The binder covers a surface of the Salmonella typhi virulence protein MsgA where a helix lies beside short strands and loops. Hydrophobic side chains form the middle of this patch, while acidic ones line one edge along the helix.

Target sequence: MFVELVYDKRNVEGLPGAREIILNELTKRVHQLFPDAQVKVKPMQANALNSDCTKTEKERLHRMLEEMFEEADMWLVAE

Starting minibinder, 85 residues: NSPEEEEALKEPLSPMLQRQVEEAAEKFREALKKTDDEDAIMASALNLLLYHWRRNVKDSEDWRKLARRVFAIYRKLIREKKAAQ

Structure prediction before any mutation:
Amino acid sequence: MFVELVYDKRNVEGLPGAREIILNELTKRVHQLFPDAQVKVKPMQANALNSDCTKTEKERLHRMLEEMFEEADMWLVAE
Amino acid sequence: NSPEEEEALKEPLSPMLQRQVEEAAEKFREALKKTDDEDAIMASALNLLLYHWRRNVKDSEDWRKLARRVFAIYRKLIREKKAAQ
């Protein structure tokens, strides 16, 4: 199983280490749902969410992403 | 719509954030005309939130309000599309 978030790097200009920050938090939360999942993030000039999730797994993933980003003020910070 | 989603849809936002949310809703609506790919729409929602972080939202409570509204709109539009089929 894999989960990959492609994000527009222009949206996080000015945050040192943004890729690692996003990858670390995404990996932590994805592994709570799918302990063996391979997790990737790609800073690009585009956006995508790529996975081989089933429909049921996708719903769980989407609910987790909602919670993750509702709390972004807690983790999407420098250092 | 769940009670949490209905509350998020009604929660007041600043005029600037309200305009940004209305623009996002139109973009989600247009994207849903072209694809049934919920991952693509989720990615758009996440990137909208990334854009506004550190630019237009300085308070944690305002951030949570914005995020909850964006996801409530996302869920509402997905639900409306399925009901129309």

The binder's third helix lays M42, L46 and L50 across the patch around target L65 and F69. Its fourth helix adds W63 and F71 and faces target E66, E70 and D73. All structures and effects on binding here are computed estimates, untested by experiment. Residues belong to the binder unless marked as the target's.

## Variant 1: positions 42 and 71

Upon M42->H/F71->H, the complex is predicted to form less readily than with the starting design. H42 gains a hydrogen bond to target E66 but gives up methionine's contact with target L49. H71 still meets target F69 and E70, though no longer E66. Polar imidazoles probably suit this hydrophobic patch poorly, but the two effects cannot be separated.

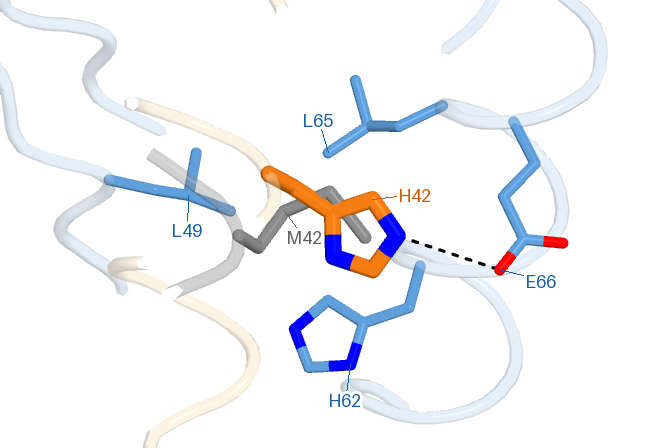
M42->H, with the old side chain gray, the new one orange, and target L49, H62, L65 and E66 blue. Throughout, dashed lines are the polar contacts of just the one model drawn; a bond that most other predictions lack is treated as absent in the text.

## Variant 2: positions 7, 53 and 74

The verdict on E7->A/W53->R/Y74->K is improved predicted binding, and all three are carried forward. K74 replaces tyrosine's hydrogen bond to target H62 with a salt bridge to target E66. Where tryptophan lay against target L15 and L76, R53 lies against target D73 and L76. Position 7 makes no lasting contact. Added positive charge plausibly suits the acidic edge, though no single substitution can be credited.

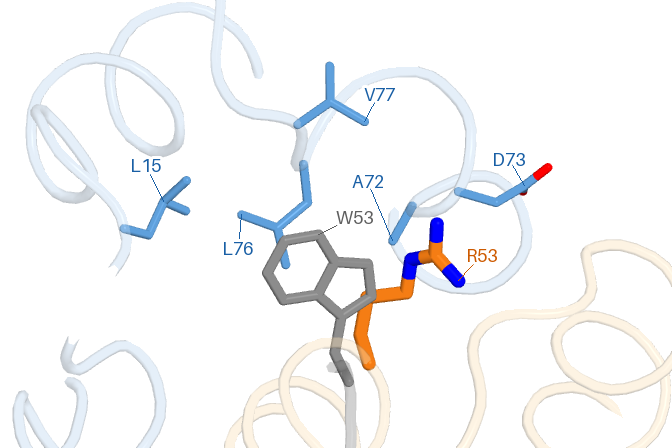
W53->R near target L15, D73 and L76.

## Variant 3: positions 43 and 54

A43->W/R54->N renders the binder far less potent in the model than the running best. W43 keeps alanine's contacts with target N47 and A48 and adds hydrogen bonds, but D39 and M42 lose touch with target L49. N54 trades packing against target V12 and L15 for backbone hydrogen bonds. The bulky indole may be prying its neighbors off the surface.

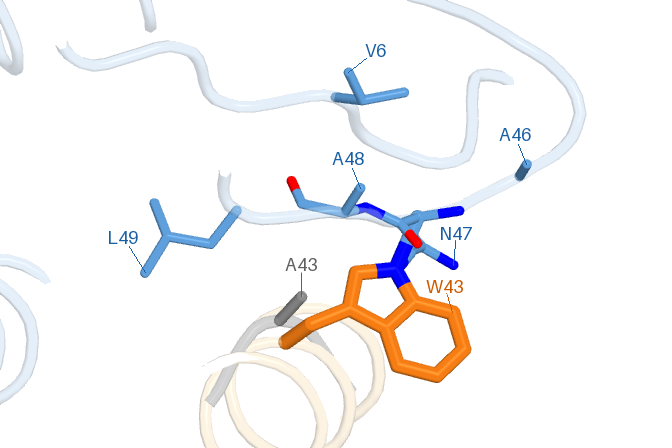
A43->W beside target N47, A48 and L49.

## Variant 4: positions 68 and 74

With R68->N/K74->E, the modeled complex forms less readily. The salt bridge from position 74 to target E66 becomes a close approach of like charges, and the shorter N68 scarcely reaches target E70. R64 also loses its salt bridge to target D73. A poorer charge match along the acidic edge is the likely cause.

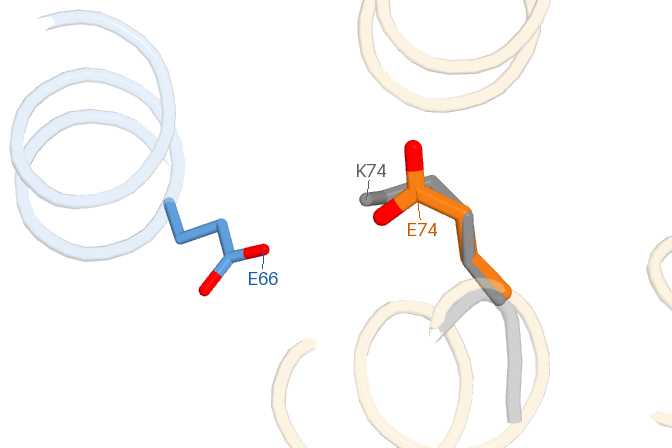
K74->E opposite target E66.

## Variant 5: positions 38 and 46

For E38->Y/L46->M, the computed verdict is essentially unchanged binding, and neither is kept. Methionine covers target L65 and F69 as leucine does, suggesting that either hydrophobic chain can fill this site. Position 38 only grazes target H62, whether glutamate or tyrosine.

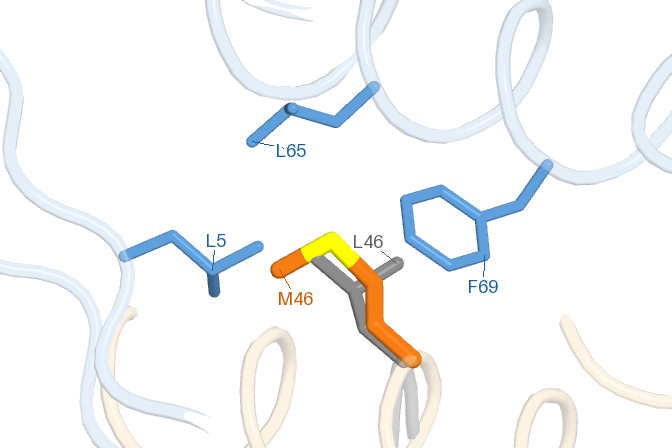
L46->M among target L5, L65 and F69.

## Variant 6: position 48

L48->I is predicted to make the binder slightly less potent. Neither isomer has a steady target contact from this spot on the third helix. N47 and R53 actually gain hydrogen bonds to the target, so the contacts do not explain the small decline.

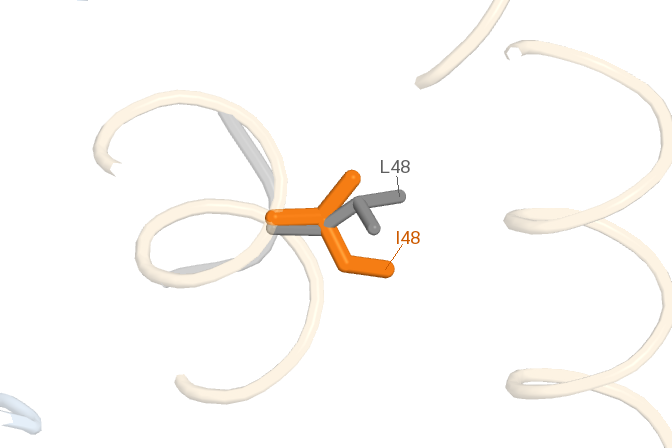
L48->I, with no target residue near enough to draw.

## Variant 7: position 54

Upon R54->G, the complex is expected to form slightly more readily, and glycine joins the running best. Arginine's packing against target V12 and L15 largely disappears. In exchange, N47 gains a hydrogen bond to target N11, while R53 reaches target A72 and bonds to the backbone of target L76. Removing the long side chain may let its neighbors settle closer.

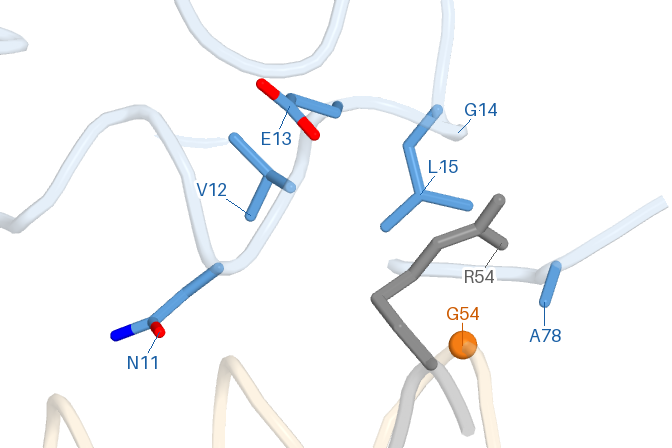
R54->G near target V12, L15 and A78.

## Variant 8: positions 19, 44 and 74

The verdict on R19->K/S44->L/K74->M is about the same predicted binding, so the running best stands. Position 19 is off the interface, and position 44 only brushes target N47. M74 forfeits the salt bridge to target E66, while new ones link E5 to target R63 and R68 to target E70. Either these compensate or the lysine's bridge contributes little.

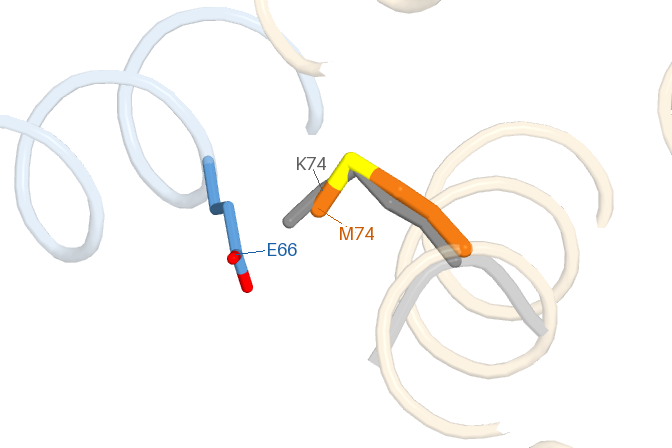
K74->M opposite target E66.

## Variant 9: positions 39, 51 and 67

D39->E/Y51->H/A67->Y renders the binder far less potent by prediction. Locally little is lost: E39 keeps the salt bridge to target K58, H51 stays on target N11, and Y67 touches target F69 as well as E70. However, L49 comes away from target F69, and L50 from target V12. Extra bulk at 39 or 67 may shift the third helix, though no substitution is isolated.

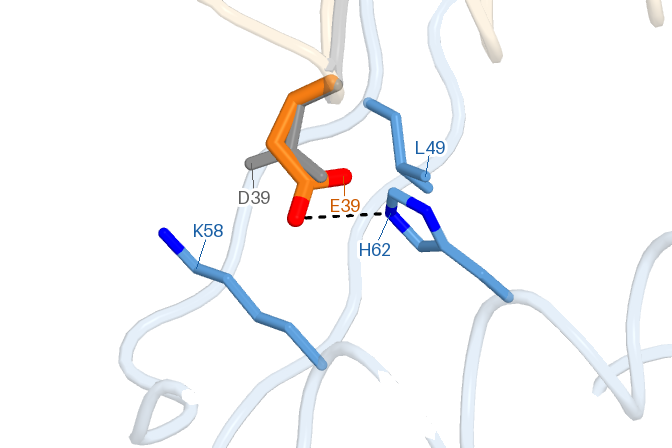
D39->E beside target L49, K58 and H62.

## Variant 10: position 44

With S44->L alone, the modeled complex forms about as readily, and serine stays. Both side chains merely skim target N47. The position appears to lie on the rim, where a larger hydrophobic group finds little to bury.

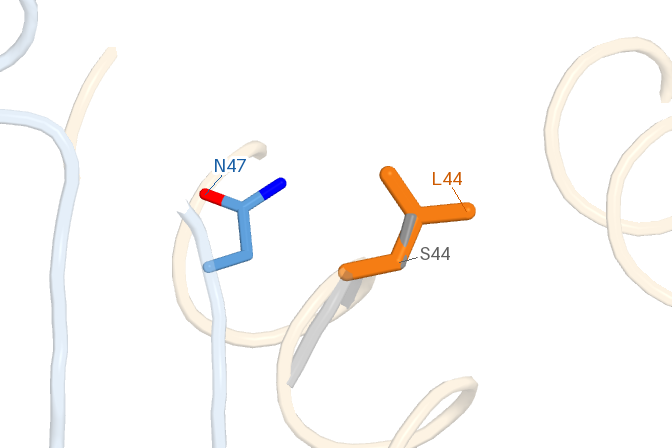
S44->L next to target N47.

## Variant 11: positions 44 and 48

The computed verdict on S44->L/L48->I is little change in binding, and the pair is not kept. Position 44 remains at the fringe of target N47, and position 48 remains out of contact. W63 loses its hydrogen bond to the backbone of target E70 without evident cost.

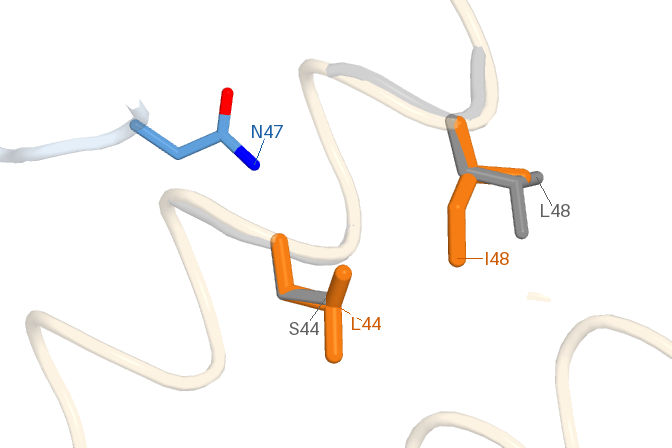
S44->L/L48->I, shown with target N47.

## Variant 12: positions 48 and 76

L48->I/K76->R leaves the binder less potent in the model. Neither position steadily engages the target before or after. Elsewhere L50 parts from target I22, and R55 loses a hydrogen bond to the backbone of target R10. The effect seems indirect, and the contacts do not show how it arises.

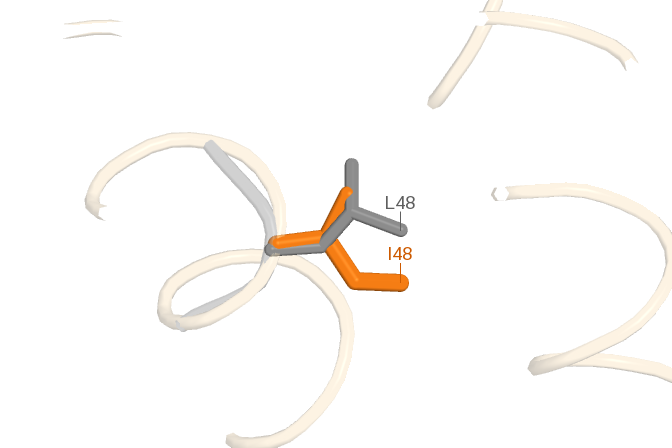
L48->I, with no target residue within drawing range.

## Variant 13: positions 51, 53 and 57

Upon Y51->F/R53->F/V57->I, the complex is predicted to form about as readily, leaving the running best in place. F51 still rests on target N11, so the tyrosine hydroxyl looks dispensable. F53 covers target A72, D73 and L76 without arginine's backbone hydrogen bond, suggesting that packing can suffice here. Loop position 57 stays off the target.

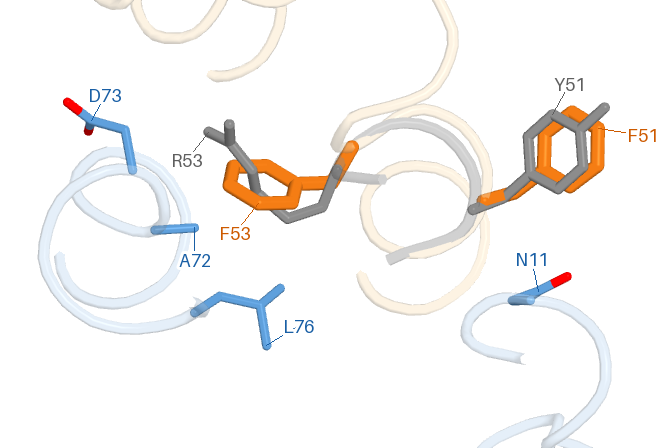
Y51->F/R53->F near target N11, A72, D73 and L76.

## Variant 14: positions 40, 44 and 53

For A40->D/S44->L/R53->F, the verdict is roughly unchanged predicted binding, and none is retained. Neither D40 nor L44 holds a target contact. Phenylalanine again takes over arginine's footprint on target A72, D73 and L76, which argues that position 53 need not be positive.

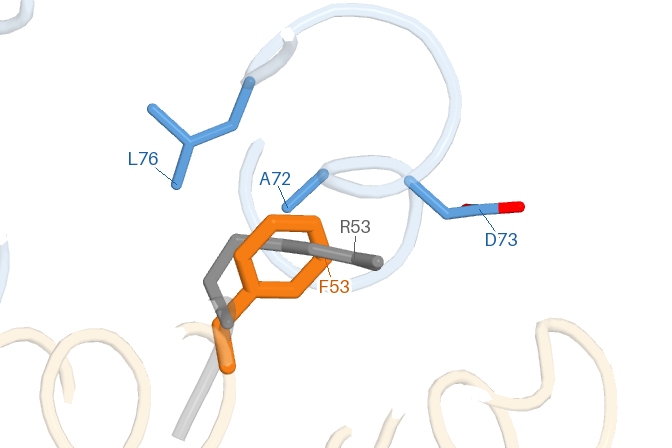
R53->F against target A72, D73 and L76.

## Variant 15: positions 50 and 63

L50->I/W63->Y is expected to render the binder less potent. Isoleucine, branching nearer the backbone, keeps target Y7 and F69 and picks up target L76, but loses target V12 and I22. The smaller Y63 gives up target D73 and the hydrogen bond to the backbone of target E70. Both substitutions are conservative, so exact shape probably matters at one or both sites.

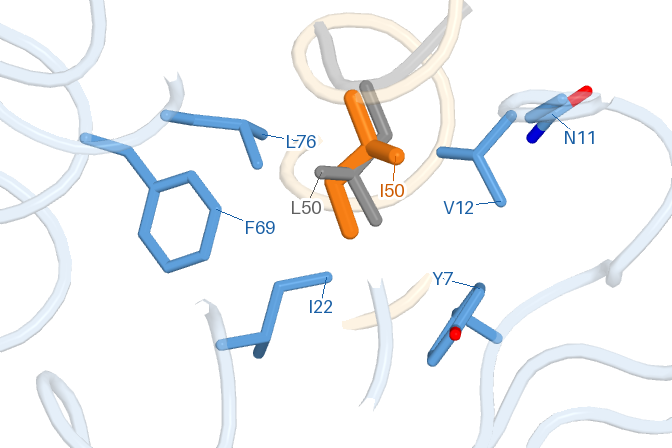
L50->I among target Y7, V12, I22, F69 and L76.

## Variant 16: positions 43, 74 and 75

With A43->G/K74->M/R75->E, the modeled complex forms less readily. Glycine lacks the methyl that sat against target N47 and A48. Neither 74 nor 75 now pairs with target E66, and E75 brings a like charge close to it while bridging to target R63. Since M74 is tolerated in variant 8, suspicion falls on the other substitutions, or on losing both positive charges together.

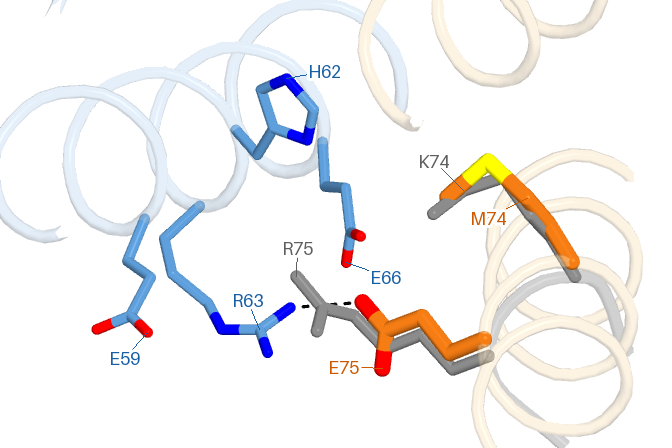
K74->M/R75->E near target E59, H62, R63 and E66.

## Variant 17: positions 68 and 71

The verdict on R68->N/F71->H is sharply reduced predicted binding. H71 retains target E66 but loses phenylalanine's packing against target F69 and E70. N68 hydrogen bonds to target E70, where arginine rested, while R64 loses its salt bridge to target D73. Each substitution also appears in an earlier unfavorable pair, so both may contribute.

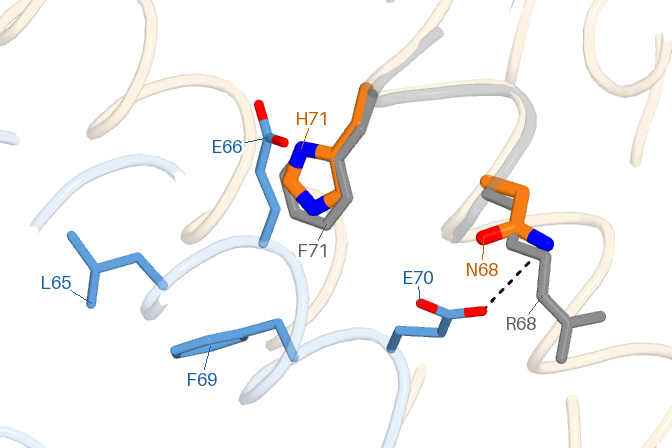
R68->N/F71->H facing target L65, E66, F69 and E70.

## Variant 18: positions 42 and 60

M42->A/S60->Y makes the binder far less potent in the model. Methionine spans target L49, H62, L65 and E66, whereas alanine hardly reaches the first two. Y60 still touches target D73 but lacks serine's hydrogen bond to it. A gap at 42 is a plausible cause, perhaps compounded by bulk at 60.

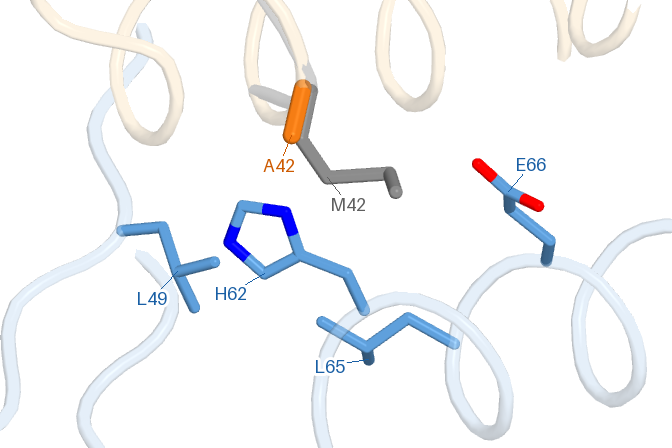
M42->A beside target L49, H62, L65 and E66.

## Variant 19: positions 21 and 76

Upon V21->A/K76->R, the complex is predicted to form slightly more readily, and both are kept. Position 21 on the second helix and position 76 on the fourth have no steady target partner in either form, so the contacts leave this small gain unexplained.

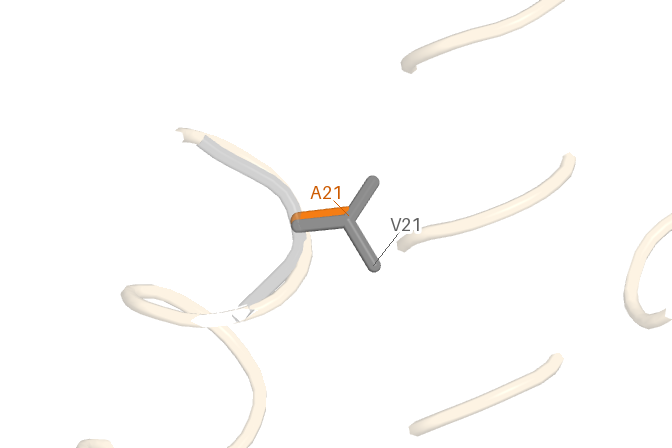
V21->A, with no target residue close enough to show.

## The overall best and what MsgA wants

The overall best is variant 19, which carries E7->A/V21->A/W53->R/R54->G/Y74->K/K76->R. It is predicted to bind far better than the starting design, and its interface is modeled with confidence.

Final sequence: NSPEEEAALKEPLSPMLQRQAEEAAEKFREALKKTDDEDAIMASALNLLLYHRGRNVKDSEDWRKLARRVFAIKRRLIREKKAAQ

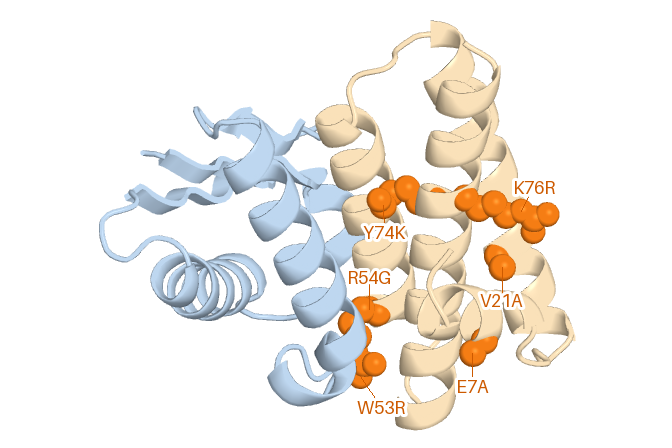
The final complex, with the target pale blue, the binder pale orange, and side chains that differ from the start as orange spheres.

The predictions favor a closely fitted hydrophobic center over target L65 and F69: methionine at 42, leucine or methionine at 46, leucines at 49 and 50, tryptophan at 63 and phenylalanine at 71. Around it, the best design pairs D39 with target K58, hydrogen bonds N47 and R55 to target N11, and sets S60 against target D73. Basic side chains at 64, 68, 74 and 75 suit the acidic edge, although methionine is tolerated at 74. Position 53 accepts arginine or phenylalanine, glycine is slightly preferred to arginine at 54, and rim positions 38 and 44 appear permissive.

The predictions disfavor histidine at 42 and 71, truncation at 42, acids facing target E66, and large aromatics in place of the small A43, S60 and A67. These warnings come from combined substitutions, so they are firmer as a pattern than at any single position.